Client: Which surface does my nanobody cover on its target, phage membrane-bound lytic murein transglycosylase E from Vibrio?

Target sequence: MPPELVIAVITQESRFEAHAQSPKGAKGLMQLMDINSVGIDPFDVDSNVGRGTALLARLLNQYDDVRLALAAYNAGEGNVRKYGGIPPFKETQHYVSRVVAHYEQLK

Starting nanobody: QVQLVESGGALVQPGGSLRLSCAASGFTISGKVLRWYRQAPGKEREWVAGMLNSVLPPSYEDSVKGRFTISRDDARNTVYLQMNSLKPEDTAVYYCNVQSSSDYWGQGTQVTVSS

Predicted structure:
């Protein structure tokens, strides 16, 4: 897992705010939903980053494409399957574009 | 008592450089998330830079990438922000933040970029 990609996701998700919580219930540095934070404190730095990195690694392996993995991270795998790719959601398209831009600059 | 003290803010001409320091006392910065924020008059405080640890790369808000560098000196318990190629839009009060279970904020240091 490239550390620059993890940092790019953290930048976009929380701007390094370990206590961040979204209106939809995403929590911590990598904005984990409850289903992805079972058994950990999502506001703990190491636990959040460890779980979020593992999720991102699984998605990269599954899709073998950084942009699709990021779309699945943001919008959920169900939406990526439903639309056959990056969903036509402005939020998700912006998210993917921004994270890739961060990643390319950090490499 | 826990304290963060920013220093190094000044009046500088466009294109100039400043180095901000943030000295922590009453706790150690080692292992903590380090951030810089800034607040221009009449605007909300905005994130500038963040750093998880000394191993992973830091990250920056788009408008400061390539010009600003966050760093840490854990032995001196101090966070730094090196600011180069300063622009009038960088004028703000700059705040250091150290985060663990609680957020710790400094009082801020004024940076003014004006000809």
């Amino acid at each position: 897992m490239p550390p620059e990609l993890v940092i790019a996701v953290i930048t976009q998700e929380s701007r390094f705010e370990a206590h961040a919580q979204s209106p939809k219930g995403a929590k911590g540095l990598m904005q984990l939903m409850d289903i992805n934070s079972v058994g950990i404190d999502p506001f703990d730095v190491d636990s959040n980053v460890g779980r979020g990195t593992a999720l991102l690694a699984r998605l990269l392996n599954q899709y073998d494409d950084v942009r699709l993995a990021l779309a699945a991270y943001n919008a959920g795998e169900g939406n990526v399957r439903k639309y056959g790719g990056i969903p036509p959601f402005k939020e998700t398209q912006h998210y993917v574009s921004r994270v890739v831009a961060h990643y390319e600059q950090l490499k | 008592q826990v304290q963060l003290v920013e220093s190094g803010g000044a009046l500088v001409q466009p294109g100039g450089s400043l180095r901000l320091s943030c000295a922590a006392s009453g706790f150690t910065i080692s292992g903590k998330v380090l951030r810089w924020y800034r607040q221009a008059p009449g605007k909300e405080r905005e994130w500038v830079a963040g750093m998880l640890n000394s191993v992973l790369p830091p990250s920056y808000e788009d408008s400061v990438k390539g010009r600003f560098t966050i760093s840490r000196d854990d032995a001196r318990n101090t966070v730094y922000l090196q600011m180069n190629s300063l622009k009038p839009e960088d004028t703000a009060v700059y705040y250091c933040n150290v985060q663990s279970s609680s957020d710790y904020w400094g009082q801020g240091t004024q940076v003014t970029v004006s000809s």

Consultant: It covers a helical stretch including the target's I7 and T11, the loop from R15 to H19, and nearby helical residues such as V45, R98 and Q105. The structures and binding effects here all come from a computer model, and none is measured. Numbering runs sequentially along each chain, not by an antibody scheme. Each round compares one nanobody substitution with the parent sequence, meaning the best design so far.

Client: Does the variant with S to H at position 59 hold the target more tightly?

Consultant: Seemingly not; its predicted grip loosens sharply. In CDR2, S59 hydrogen-bonds to the target's T11 and rests against T11 and F16. Histidine yields no reliable pose, so its contacts are unknown, but its ring may be too large for the spot. Serine stays.

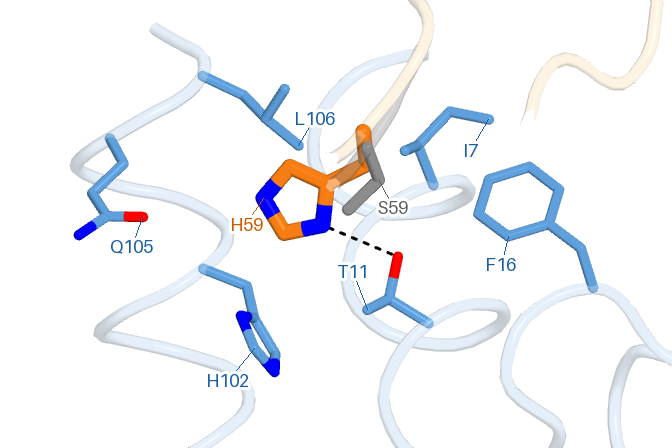
S to H at position 59 near the target's T11 and F16, with the old side chain gray, the new one orange and target residues blue. These views use one predicted model apiece and draw its polar contacts as dashes; the text follows the consensus of the predictions, so the two can differ.

Client: Does L to S at position 56 leave binding unchanged?

Consultant: No, predicted binding goes up. This CDR2 leucine lies against the target's P3 and I7, while serine keeps only I7. The nanobody's P57 now reaches the target's L106, and S59 gains a hydrogen bond to the target's H102 as K65 loses one. The benefit may come from that resettling. S56 joins the parent sequence.

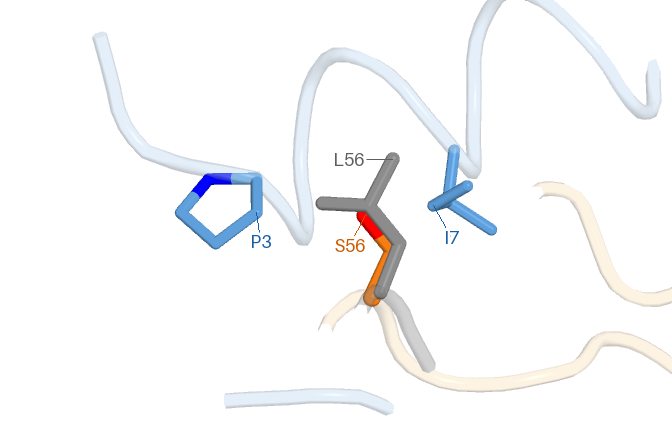
L to S at position 56, beside the target's P3 and I7.

Client: Would R to K at position 35 help or hurt the interaction?

Consultant: It is predicted to help. Both side chains at this CDR1 position touch the target's F16 and form a salt bridge with E17, but lysine adds a hydrogen bond to the F16 backbone. The nanobody's Q99 also gains a hydrogen bond to the target's H19, and its D103 no longer sits near the like-charged E17. The slimmer positive group probably fits this loop better. K35 is carried forward alongside S56.

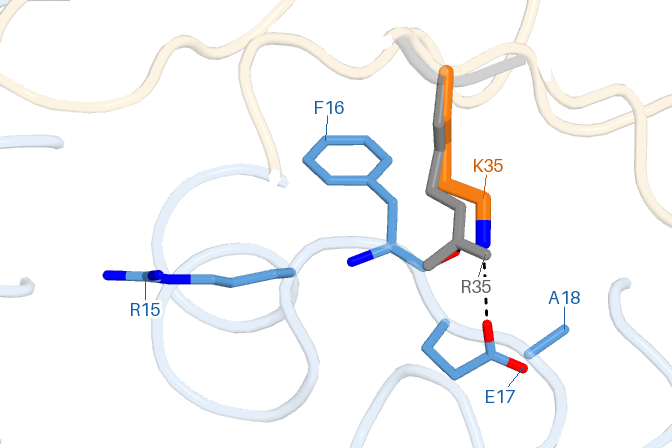
R to K at position 35, with the target's loop from R15 to A18.

Client: Suppose I claim that P to G at position 57 makes a better binder than the parent sequence. Do you agree?

Consultant: I disagree; it is predicted to bind far worse. The CDR2 proline nestles against the target's E4, I7 and L106. Glycine merely grazes I7, and the nanobody's L52 loses I7 too. Removing the ring probably costs both contact surface and loop stiffness.

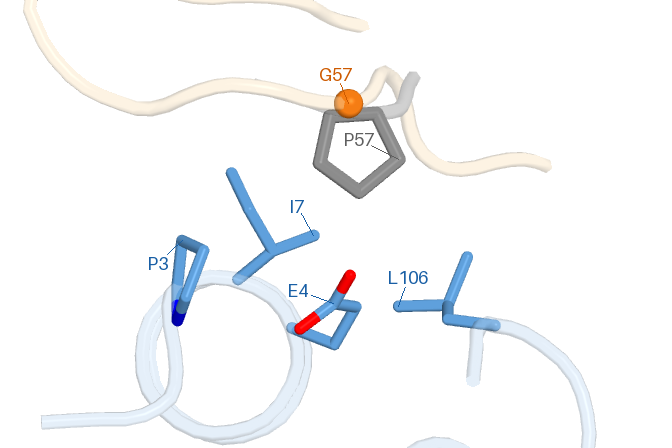
P to G at position 57, among the target's E4, I7 and L106.

Client: Frankly, is L to Q at position 52 bad news for binding?

Consultant: Yes, predicted binding suffers badly. In the parent sequence, this CDR2 leucine sits among the target's I7, I10, F16 and V49. Glutamine retains only F16, and its polar amide is likely a poor match for such oily surroundings.

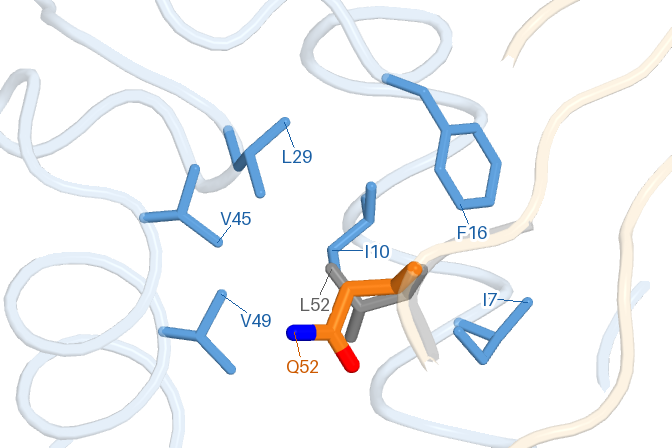
L to Q at position 52, with the target's I7, I10, F16 and V49.

Client: Is the variant with S to N at position 101 predicted to bind more strongly?

Consultant: No, it appears comparable. This CDR3 serine only brushes the target's H19. Asparagine extends to F43 and D44 as well, but just as lightly, which seems too little to matter. The parent sequence keeps serine.

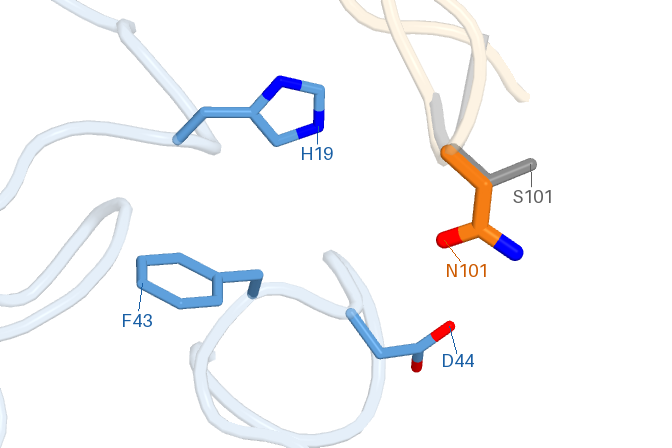
S to N at position 101, near the target's H19, F43 and D44.

Client: Does K to I at position 35 give a tighter hold?

Consultant: Seemingly not; the modelled grip loosens. Isoleucine touches the target's F16 and E17, but can form neither lysine's salt bridge nor its hydrogen bond to the F16 backbone. The nanobody's Q99 also loses its hydrogen bonds to E17 and H19. A new bond from its Y37 to E17 apparently cannot compensate, so lysine remains.

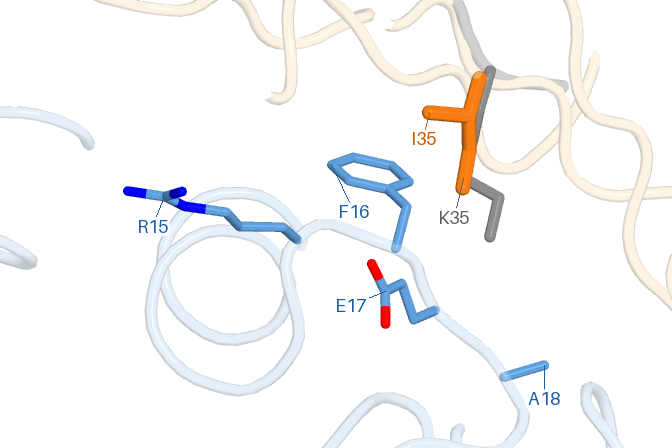
K to I at position 35, next to the target's F16 and E17.

Client: Does binding stay the same with V to T at position 33?

Consultant: No, computed binding drops steeply. The CDR1 valine lies against the target's F16 and V45. Threonine keeps F16 but lets go of V45, and the nanobody's P57 loses the target's L106. The two side chains are nearly the same shape, so the likely trouble is a hydroxyl replacing a methyl in a nonpolar spot.

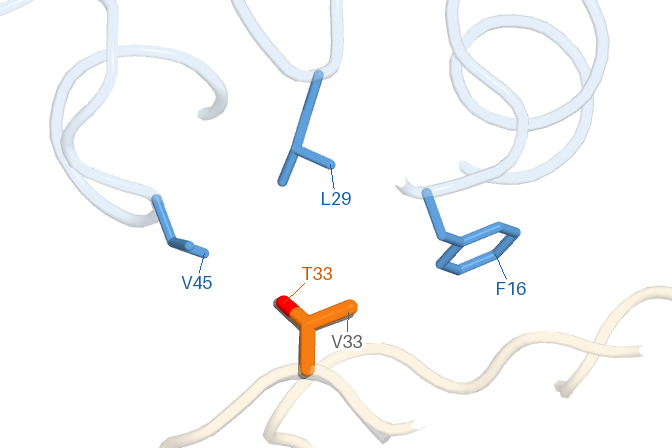
V to T at position 33, with the target's F16, L29 and V45.

Client: Would V to R at position 33 help or hurt?

Consultant: It is expected to hurt a great deal. Where valine meets the target's F16 and V45, arginine leaves the model without a trustworthy arrangement of the two proteins. I can only infer that a long, charged side chain is unsuited to this hydrophobic patch. Valine stays.

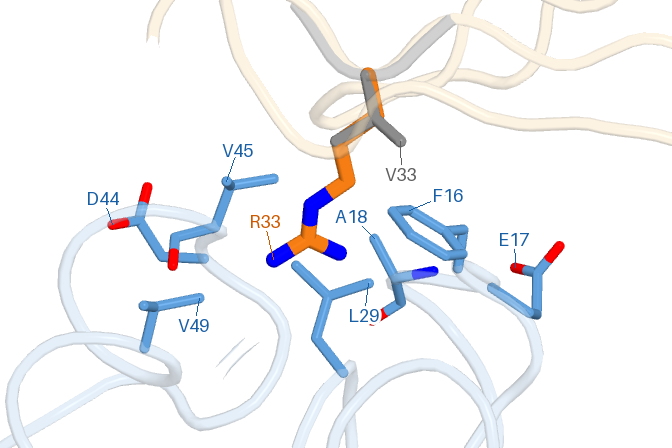
V to R at position 33, laid onto the earlier design's pose near the target's F16, V45 and V49.

Client: My next claim is that G to P at position 50 beats the parent sequence. Agree or disagree?

Consultant: Disagree; predicted binding is much weaker. This CDR2 glycine hardly meets the target's F16. Proline presses against it, but the nanobody's L52 loses F16 and its S59 loses T11. New hydrogen bonds form from the nanobody's Y37 to the target's E17 and from its S100 to D44 and the V45 backbone. That suggests the nanobody shifts into a poorer fit.

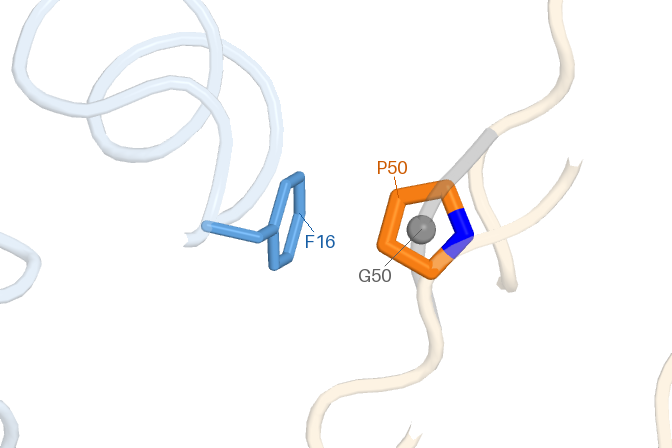
G to P at position 50, beside the target's F16.

Client: Is G to E at position 50 bad news?

Consultant: Yes, binding suffers heavily in the prediction. Glutamate also makes fuller contact with the target's F16 than glycine does, and Y37 and S100 gain the same bonds as with proline. This time the nanobody's framework W47 loses the target's T11 and F16, along with its hydrogen bond to the R15 backbone. Glycine stays, probably valuable for the room it leaves.

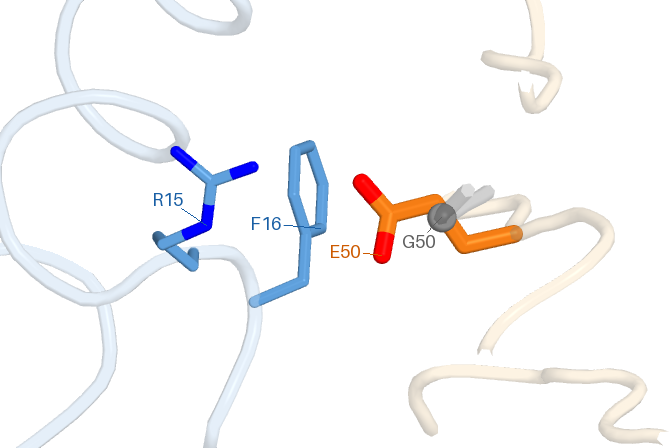
G to E at position 50, beside the target's R15 and F16.

Client: Is P to W at position 57 predicted to strengthen binding?

Consultant: No, it appears to bind far more weakly. Tryptophan lies against the target's P3 and E4, giving up proline's contacts with I7 and L106, and the nanobody's S56 loses I7 as well. With glycine also faring poorly, proline's compact, rigid shape seems to be what fits.

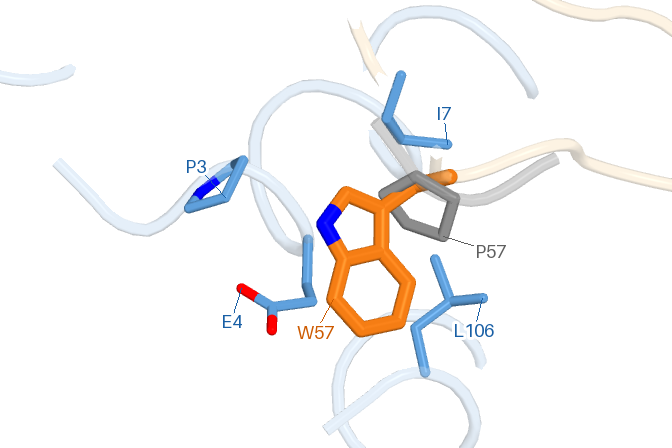
P to W at position 57, with the target's P3, E4, I7 and L106.

Client: Does the variant with S to L at position 101 hold on more tightly?

Consultant: Seemingly not; its predicted grip stays similar. Where serine skims the target's H19, leucine makes a backbone hydrogen bond to it and leans on F43 and D44. The contacts don't explain why this brings no gain, and the substitution is not kept.

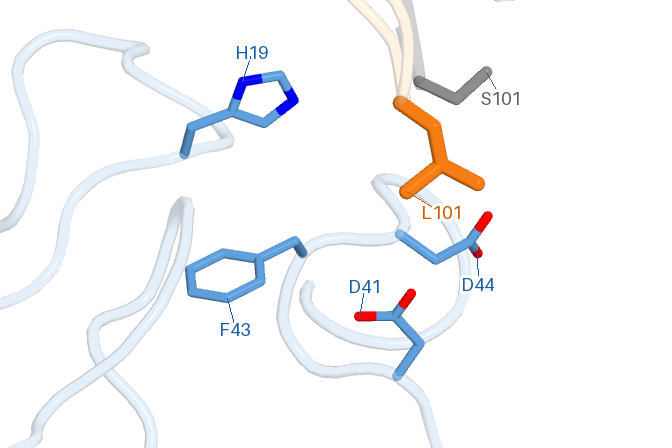
S to L at position 101, near the target's H19, F43 and D44.

Client: Does S to T at position 101 leave binding unchanged?

Consultant: Yes, essentially unchanged in the model. Threonine keeps a hydroxyl and, like serine, makes only glancing contact with the target's H19. Its extra methyl finds no new partner, and serine stays.

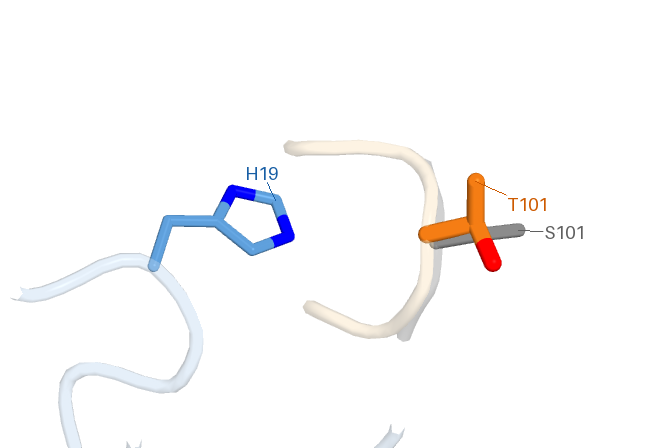
S to T at position 101, next to the target's H19.

Client: Would S to F at position 56 help or hurt?

Consultant: Neither, really, by the prediction. Phenylalanine adds the target's P3 and V6 to serine's contact with I7, while the nanobody's L52 loses the target's V49. Those changes may offset each other. Since a large ring is tolerated, size alone cannot explain why serine outdoes leucine. S56 remains.

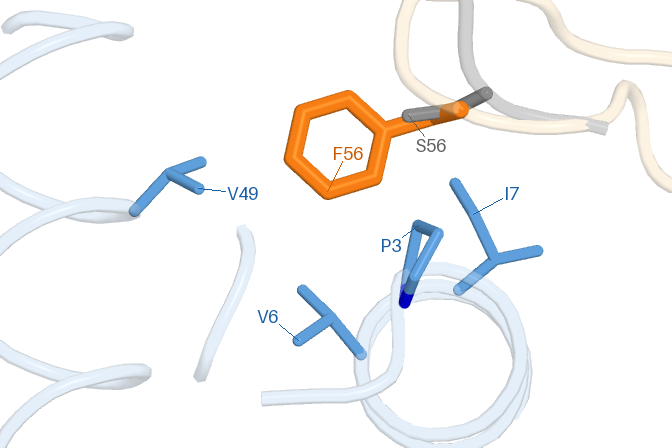
S to F at position 56, with the target's P3, V6 and I7.

Client: I claim that L to V at position 52 improves on the parent sequence. Do you agree?

Consultant: I disagree; it is predicted to bind far worse. Valine keeps the target's F16 but loses I7, I10 and V49, just as glutamine does. Being hydrophobic is apparently not enough, and this position seems to need leucine's reach too.

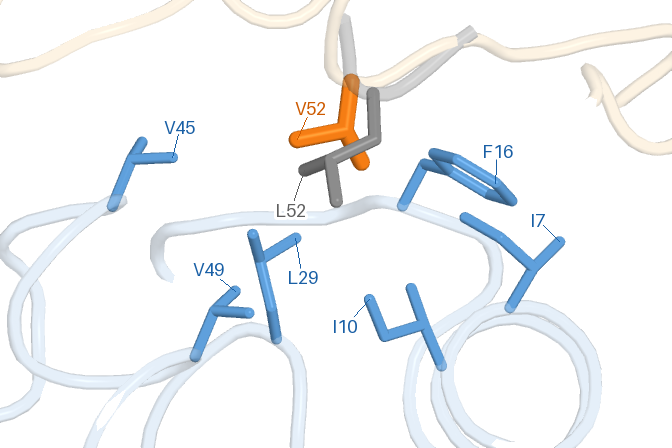
L to V at position 52, among the target's I7, I10, F16 and V49.

Client: Is S to D at position 101 bad news for binding?

Consultant: No, the prediction is neutral. Aspartate trades serine's faint contact with the target's H19 for a place near the like-charged D44. Any repulsion seems to cost little, perhaps because this position lies at the rim of the interface. It is not carried forward.

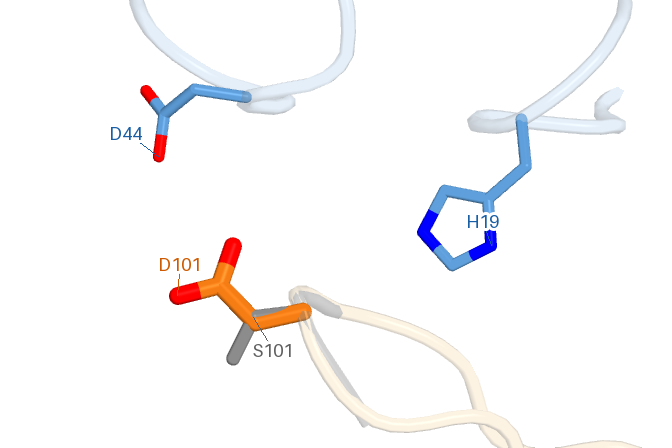
S to D at position 101, near the target's H19 and D44.

Client: Which design comes out best overall?

Consultant: The one with L to S at position 56 and R to K at position 35. It is predicted to bind far better than the starting nanobody, and its interface is modelled with confidence.

Final nanobody: QVQLVESGGALVQPGGSLRLSCAASGFTISGKVLKWYRQAPGKEREWVAGMLNSVSPPSYEDSVKGRFTISRDDARNTVYLQMNSLKPEDTAVYYCNVQSSSDYWGQGTQVTVSS

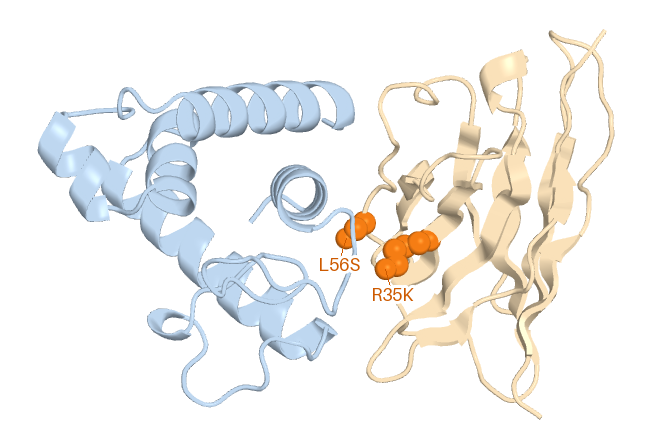
The whole final complex, with the target pale blue, the nanobody pale orange and the side chains changed from the start as orange spheres.

Client: So what does this target want from a binder?

Consultant: The predictions favor a close fit around the target's F16 and its nonpolar neighbors. On the nanobody, that means a small hydrophobic valine at position 33, a longer leucine at 52 and a rigid proline at 57, with glycine at 50 leaving room. They favor a small hydrogen-bonding serine at 59 for the target's T11 and H102, and lysine at 35 for E17 and the F16 backbone.

The nanobody's W47, Q99 and S100 also hold the target's loop, while its D62 and K65 pair with the target's R98 and Q105, though no round substitutes these. Position 56 does comparably with serine or phenylalanine, and position 101 tolerates everything tried.

The predictions argue against polar or charged side chains at 33, a polar or shorter one at 52, added bulk at 50 or 59, replacing the proline at 57, and removing the positive charge at 35. Extra contacts offer no predicted advantage here when they displace those around F16.